Side-chain swaps in an antibody Fv against a STAS domain protein

The target was a bacterial STAS domain-containing protein.

Target sequence: MSNFTINTEKSADIFIVRSNGYLDENGGAAVFSAVNKELPAGCNKVILNLKESPVINSQGIAQIIELSEIIVDEKGGELAFVGLSDLTYGVFKMVGLLQMGNPFESETEAIEAMRQ

Starting VH and VL, each numbered sequentially: VH: EVQLLESGGGLVQPGGSLRLSCAASGFTVNDYRISWVRQAPGKGLEWVSSIAWGIDLKYYADSVKGRFTISRDNSKNTLYLQMNSLRAEDTAVYYCARLNRDNPGSSIYFDVWGQGTTVTVSS VL: QAVLTQPASLSASPGASASLTCTLRSGINVGSYVIYWYQQKPGSPPQYLLRYHSDSKKQQGSGVPSRFSGSKDASANAGILLISGLQSEDEADYYCMIIHNRAAVFGGGTKLTVL

This is the structural model for those sequences.
Amino acid sequence: MSNFTINTEKSADIFIVRSNGYLDENGGAAVFSAVNKELPAGCNKVILNLKESPVINSQGIAQIIELSEIIVDEKGGELAFVGLSDLTYGVFKMVGLLQMGNPFESETEAIEAMRQ
Amino acid sequence: EVQLLESGGGLVQPGGSLRLSCAASGFTVNDYRISWVRQAPGKGLEWVSSIAWGIDLKYYADSVKGRFTISRDNSKNTLYLQMNSLRAEDTAVYYCARLNRDNPGSSIYFDVWGQGTTVTVSS
Amino acid sequence: QAVLTQPASLSASPGASASLTCTLRSGINVGSYVIYWYQQKPGSPPQYLLRYHSDSKKQQGSGVPSRFSGSKDASANAGILLISGLQSEDEADYYCMIIHNRAAVFGGGTKLTVL
């Protein structure tokens, strides 16, 4: 049984989701569910901290793409990625995820960029 | 110049098959999300299918799931729509359309459309 | 139940304004969606006009005249396309679109006649 965990935090108008574990179909679905349930009409800025999820497969990628489309394209929100590994960064760039959300090394940097 | 050109439309009997092509020029088809959107005679626009940027992730409207298949041939810079088990209600002009973002983080929109190709399903 | 509803037709005089509505069905809230607008002239493919989420998050399509603008009417649960200073070339079909459940969904379209 793989240990996949999620920690969430709401910081003013920013929703932060921190995953730990393998971003496969189940891990990606857990991230999707956490954000989708807590992206209410008044919260439109999302940080996905994937520092503890350095490995992702194609089903996990599909879940992150679908979530990003909901946040940015459907709901007009803002998206940031924190702590992408070299692998995750390369894949996100190839599939256009970095056109939907900006990458940062830390949550502090992401929060500062989103609060303008 | 960025262009899309559809081809492969025609008259086909119910239950038949047809393959549409969408040739892209002025950009690399694999770098964009591209969709098929159709328009029945005298009716509005209906999204049919999309294929994701850089990977083989495909989306379909409920009305065509299991019957239509979208695909991409990067060596020919061309998108395809394989249509099987055609029905009278599939009669339409079929457009391919490119989705784009003005800037990273901005919403996606259909920025380039082809001229369309007509599919008629009739006995 | 259609996700987006547009009136089938609308007429207005040259120089006047036209307000085209795009009503979201009960259960989904216009405030939560980006509303996209496309223009289609007879015999031509659609063309992107603009999108609107809020006054701070909107975009005009390239080459689209400033007399085209978007807004929302929260009490009617509707997106609005306003065309001011109507010209004969504005006679066209206008489609709204949202992305809903990861699919592009178009309204039925409004035929605008300029008389």
């Amino acid at each position: 049984m793989s240990n996949f965990t999620i920690n969430t935090e709401k910081s003013a108008d920013i929703f932060i989701v921190r995953s730990n574990g393998y971003l496969d179909e189940n891990g990606g679905a857990a991230v999707f569910s956490a954000v989708n349930k807590e992206l209410p009409a008044g919260c439109n800025k999302v940080i996905l901290n994937l520092k503890e999820s350095p490995v992702i497969n194609s089903q996990g990628i599909a879940q992150i793409i679908e979530l990003s489309e909901i946040i940015v394209d459907e709901k007009g929100g803002e998206l940031a990625f924190v702590g992408l590994s070299d692998l995750t960064y390369g894949v996100f760039k190839m599939v256009g995820l970095l056109q939907m959300g900006n990458p940062f090394e830390s949550e502090t940097e992401a929060i500062e960029a989103m609060r303008q | 110049e960025v262009q899309l050109l559809e081809s492969g439309g025609g008259l086909v009997q119910p239950g038949g098959s047809l393959r549409l092509s969408c040739a892209a020029s002025g950009f690399t088809v694999n770098d964009y999300r591209i969709s098929w959107v159709r328009q029945a005679p005298g009716k509005g626009l209906e999204w049919v299918s999309s294929i994701a940027w850089g990977i083989d992730l495909k989306y379909y409207a409920d009305s065509v799931k299991g019957r239509f298949t979208i695909s991409r041939d990067n060596s020919k810079n061309t998108l395809y729509l394989q249509m099987n088990s055609l029905r009278a209600e599939d009669t339409a002009v079929y457009y391919c359309a490119r989705l784009n973002r003005d800037n990273p983080g901005s919403s996606i929109y259909f920025d380039v459309w082809g001229q369309g190709t007509t599919v008629t399903v009739s006995s | 139940q259609a996700v987006l509803t547009q009136p089938a037709s609308l007429s207005a005089s040259p120089g006047a304004s036209a307000s085209l509505t795009c009503t979201l069905r009960s259960g989904i809230n216009v405030g939560s969606y980006v509303i996209y607008w496309y223009q289609q002239k007879p015999g031509s493919p659609p063309q992107y006009l603009l999108r609107y989420h809020s006054d701070s998050k909107k975009q005009q399509g390239s080459g689209v005249p400033s007399r085209f603008s978007g807004s929302k009417d929260a009490s009617a649960n509707a997106g609005i396309l306003l065309i001011s200073g109507l010209q004969s070339e504005d006679e066209a079909d206008y489609y709204c679109m949202i992305i809903h459940n990861r699919a592009a969904v178009f309204g039925g379209g409004t035929k605008l006649t300029v008389l």

All structures and binding effects described here were computed, not measured.

The first trial swapped VL Val34 to Lys. The valine's backbone had formed a hydrogen bond with the backbone of target Glu74. The variant was predicted to bind far worse, and the starting design remained the incumbent, the best so far. The complex could not be modelled reliably, leaving no new contacts to inspect. Possibly a long, charged side chain did not fit where the two backbones met.

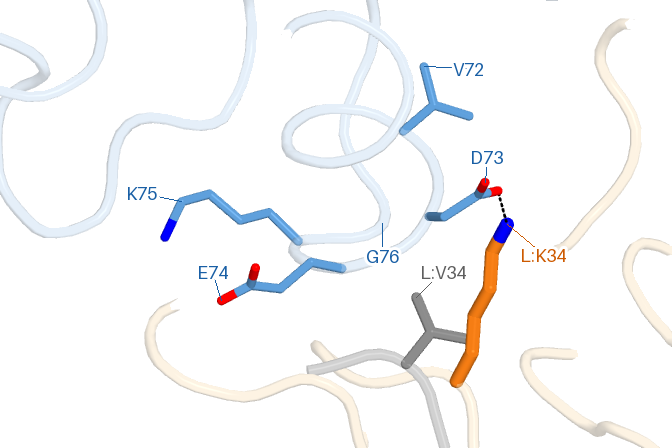
VL Val34 to Lys near target Asp73, Glu74 and Lys75, with the old side chain gray, the new one orange and target residues blue. In every panel, a dashed line is a polar contact in that particular model; the text follows the consensus of the predictions, so the two can differ.

In the second trial, VL Arg102 to Asp replaced a residue that lay against target Glu66 and Ile70 and formed a salt bridge with Glu66. The swap was predicted to be harmless but no help, and was not kept. The aspartate still touched target Glu66, placing negative charge near both it and Glu69. The contacts did not explain why this apparent repulsion was tolerated.

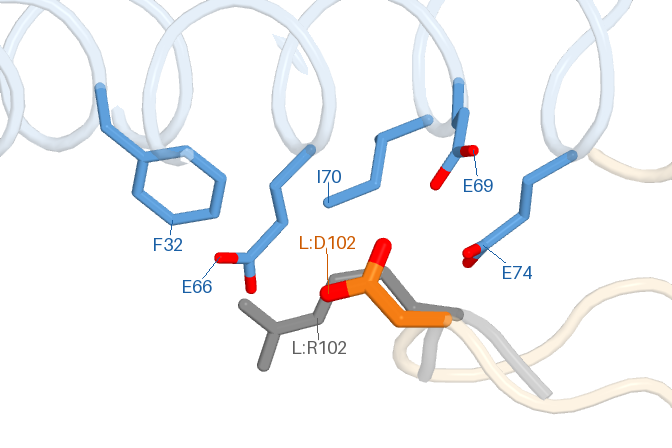
VL Arg102 to Asp beside target Glu66, Glu69 and Ile70.

The third trial changed VH Pro104, which rested on target Gln99, to His. The modelled interface deteriorated. Histidine found no lasting contact, VH Trp53 lost touch with target Gln99, and VH Ser107 lost its hydrogen bond to target Val72. Proline's rigid ring may have held the third VH loop in a useful shape.

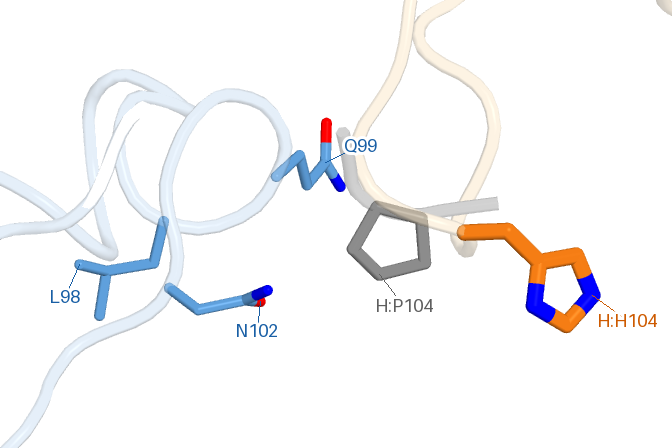
VH Pro104 to His with target Leu98, Gln99 and Asn102.

VL Ile99 to Lys, the fourth trial, altered a side chain nestled against target Asp73 and Glu74. This swap was computed to be favorable, and the variant became the incumbent. Lysine kept both contacts, although the backbone of VL Asn101 lost its hydrogen bond to target Glu74. A positive side chain probably suited these two acidic neighbors better than a purely hydrophobic one.

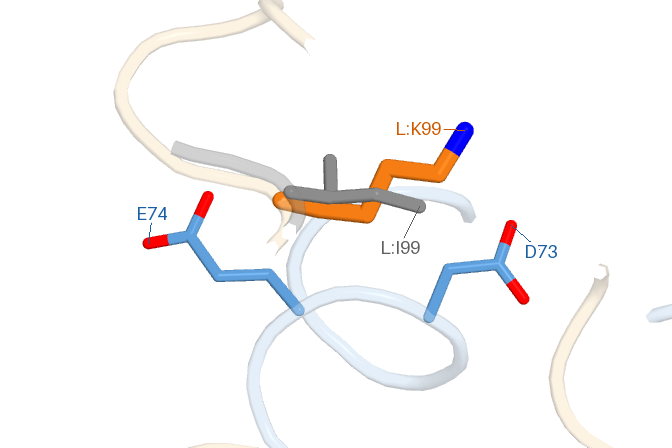
VL Ile99 to Lys next to target Asp73 and Glu74.

The fifth trial took VH Ser107 to Pro, where serine had donated a hydrogen bond to the backbone of target Val72. The change was expected to hurt, so serine stayed. Proline leaned on Val72 but could not supply that bond. VH Arg101 also lost its salt bridge to target Asp73 and its contacts with Gln99 and Met100. A new bridge from VL Lys99 to target Asp73 apparently did not compensate.

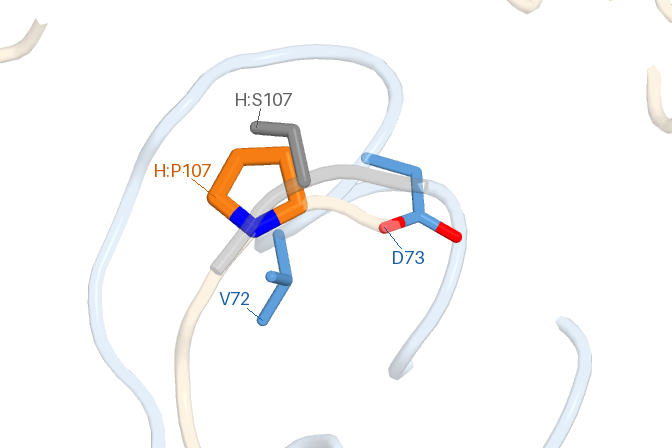
VH Ser107 to Pro alongside target Val72 and Asp73.

The sixth trial, VH Pro104 to Gly, returned to the proline that touched target Gln99. Predicted binding was far worse than the incumbent's. Glycine made no stable contact, and VH Arg101 again let go of target Asp73, Gln99 and Met100, while VL Lys99 gained a salt bridge to target Glu69. With both a larger and a smaller residue disfavored, the likely need here was proline's restraint on the backbone, which flexible glycine would supply least.

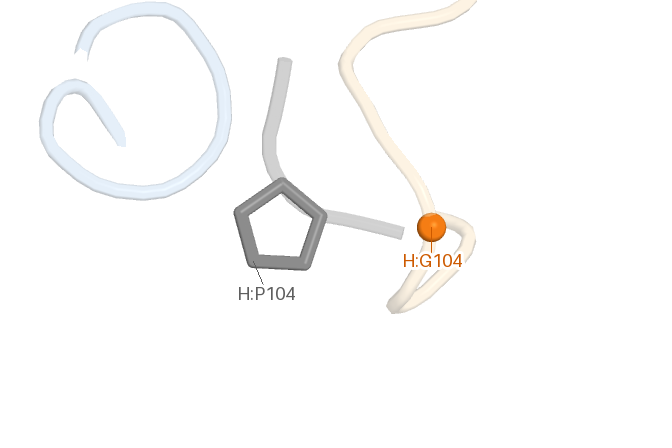
VH Pro104 to Gly, with the old binder superimposed on the new pose and no target residue near enough to draw.

The seventh trial combined VH Ile55 to Tyr with VH Ser106 to Phe. In the incumbent, the isoleucine grazed target Ser58, and the serine brushed target Val72 and Asp73. The pair was computed to be neutral, and neither swap was carried forward. Tyrosine reached target Ser58, Ile61 and Val95, whereas phenylalanine stayed at the fringe. VH Ser107 traded its hydrogen bond with target Val72 for contact with Asp73, and VH Trp53 left target Gly96. Gains and losses may have cancelled.

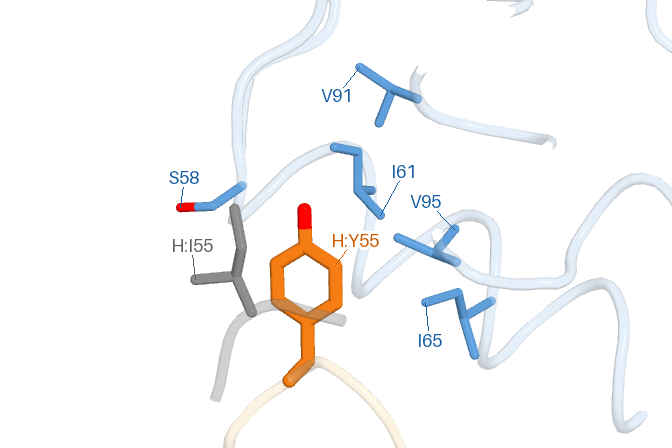
VH Ile55 to Tyr among target Ser58, Ile61 and Val95.

In the eighth trial, VL Tyr33 to Leu removed a ring that lay on target Glu74 and hydrogen-bonded to Glu74 and Lys75. The variant was predicted to bind about as well as the incumbent, which stood. Leucine preserved the packing against Glu74 without either bond, suggesting that those bonds added little, perhaps because water could replace them.

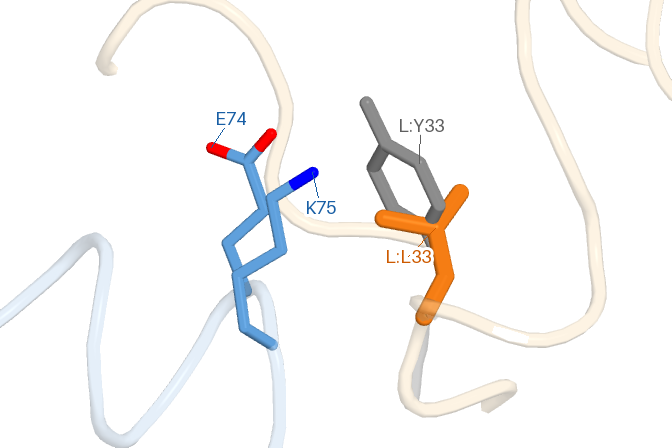
VL Tyr33 to Leu with target Glu74 and Lys75.

The ninth trial swapped VL Lys57 to Arg. Lysine had made a hydrogen bond to the backbone of target Gly76 and a salt bridge to target Glu78. Although it conserved charge, the swap was predicted to be very harmful. Arginine kept both interactions, pressed against Gly76 and added a bond to the backbone of target Gly77, while VL Lys99 paired with target Glu69. However, VH Arg101 lost target Asp73 and Met100. The bulkier group may have shifted the Fv, gaining locally at a greater cost elsewhere.

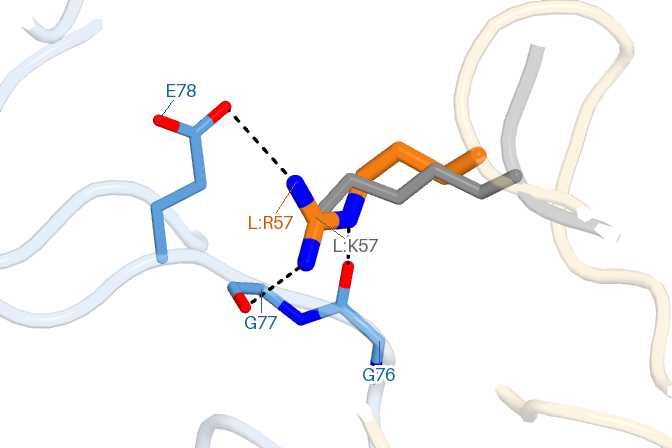
VL Lys57 to Arg near target Gly76, Gly77 and Glu78.

The tenth trial, VH Arg101 to Ile, changed the residue that bridged to target Asp73 and lay along target Gln99 and Met100. The modelled interface deteriorated sharply, and arginine was retained. Isoleucine held only Gln99. This position seemed to need both reach and positive charge, in keeping with the earlier setbacks in which the arginine's contacts disappeared.

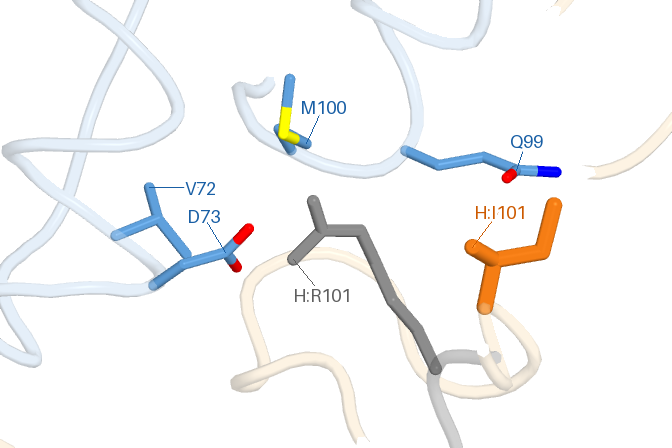
VH Arg101 to Ile amid target Val72, Asp73, Gln99 and Met100.

The eleventh trial took VH Trp53 to Gln, replacing a ring that sat against target Val95 and Gly96. This was expected to help, and the swap joined VL Lys99 in a new incumbent. Glutamine still touched Val95 and added a hydrogen bond to the backbone of target Met94. Elsewhere, VL Ser32 gained a hydrogen bond to target Lys75, and VL Lys57 settled against target Glu78. A slim amide may have matched the exposed backbone near this helix end better than a bulky ring.

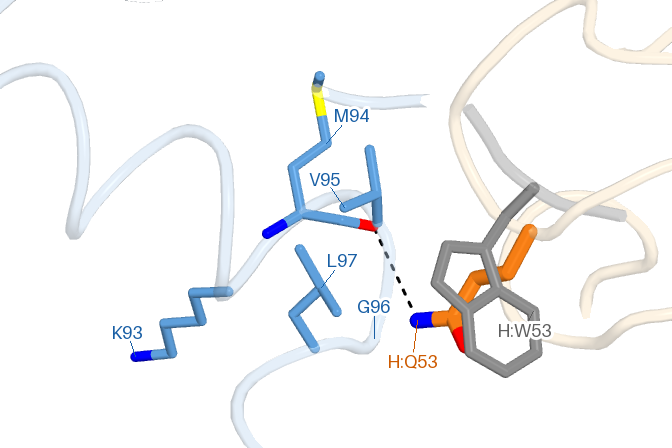
VH Trp53 to Gln beside target Met94, Val95 and Gly96.

The twelfth trial paired VH Arg33 to Lys with VH Ile108 to Ala. The arginine had formed a salt bridge with target Glu69, while the isoleucine touched target Asp73 and hydrogen-bonded to it through its own backbone. Together the swaps were computed to be favorable, and both entered the incumbent. Lysine kept the bridge, and alanine kept the backbone bond while giving up the packing. Smaller side chains may have eased crowding, but neither swap was tested alone, so neither could take the credit.

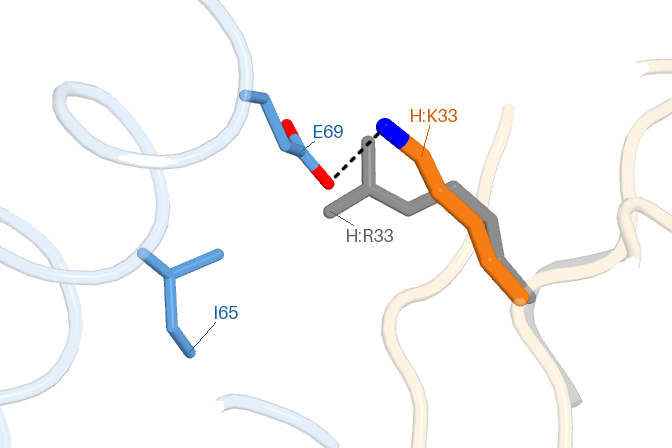
VH Arg33 to Lys with target Ile65 and Glu69.

In the thirteenth trial, VL Tyr36 to Lys replaced a hydrogen-bond donor to the backbone of target Asp73. Predicted binding hardly changed, and tyrosine stayed. Lysine made the same bond, VH Ser107 moved its bond from target Val72 to Asp73, and VL Lys99 picked up contact with target Glu69. Either donor appeared adequate here.

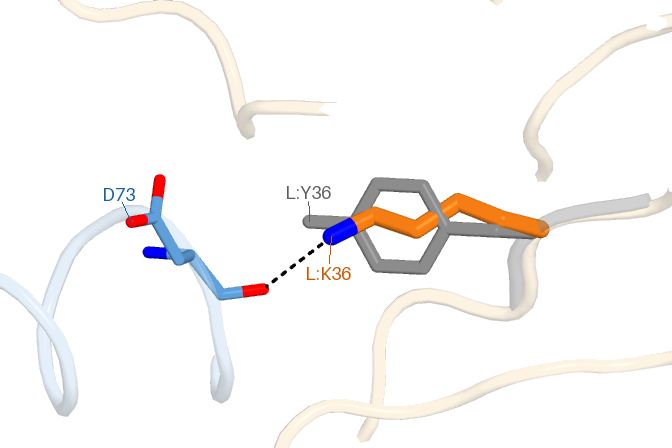
VL Tyr36 to Lys next to target Asp73.

The fourteenth trial combined VH Tyr59 to Asp with VH Asn103 to Val. The tyrosine had only skimmed target Ile65 and Glu69, and the asparagine target Gln99. The pair was expected neither to help nor to hurt, and was not adopted. Aspartate sat near the like charge of target Glu66, and valine had no persistent partner. Both positions were probably too peripheral to matter much.

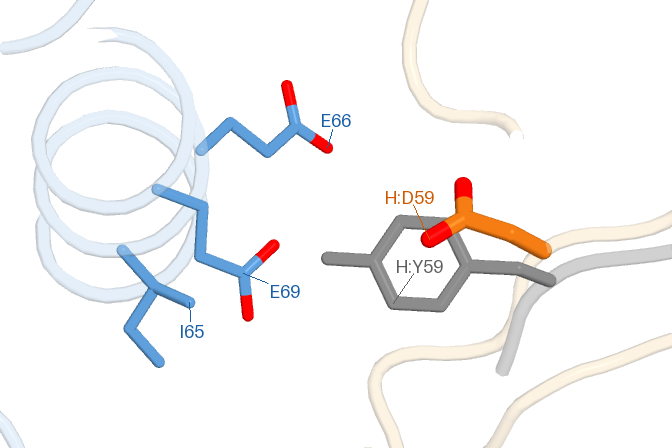
VH Tyr59 to Asp near target Ile65, Glu66 and Glu69.

The best design overall was the incumbent from the twelfth trial, carrying VH Arg33 to Lys, VH Trp53 to Gln, VH Ile108 to Ala and VL Ile99 to Lys. It was predicted to bind far better than the start, and its interface was modelled with confidence.

Final VH and VL: VH: EVQLLESGGGLVQPGGSLRLSCAASGFTVNDYKISWVRQAPGKGLEWVSSIAQGIDLKYYADSVKGRFTISRDNSKNTLYLQMNSLRAEDTAVYYCARLNRDNPGSSAYFDVWGQGTTVTVSS VL: QAVLTQPASLSASPGASASLTCTLRSGINVGSYVIYWYQQKPGSPPQYLLRYHSDSKKQQGSGVPSRFSGSKDASANAGILLISGLQSEDEADYYCMIKHNRAAVFGGGTKLTVL

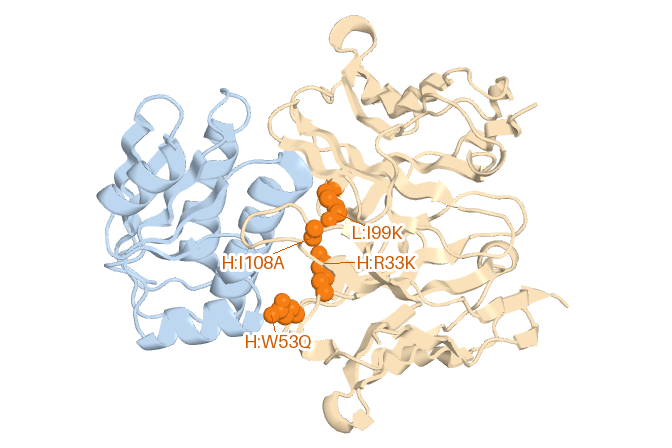
The whole final complex, with the target pale blue, the binder pale orange and side chains that differ from the start as orange spheres.

Overall, the predictions favored a binder that met the target's acidic helix with well-placed positive charges: VH Arg101 and VL Lys99 at target Asp73, and VH Lys33 at target Glu69. Hydrogen bonds to the target's backbone ran from Val72 to Gly76, supplied by VH Ser107 and by VL Val34, Tyr36, His53 and Lys57. Near target Met94, a modest polar side chain such as VH Gln53 was preferred to tryptophan, while hydrophobic VH Ile55 and Leu57 covered target Ile61, Ala62, Ile65 and Val95. A side chain as small as VH Ala108 sufficed where the binder's backbone made the bond.

The predictions disfavored losing the charge and reach of VH Arg101, replacing VH Pro104, putting proline in place of VH Ser107, or enlarging VL Val34 to Lys or VL Lys57 to Arg. Neither positive charge nor extra contacts were reliably helpful in themselves. The favored swaps suited their immediate neighbors and left VH Arg101 engaged with the target.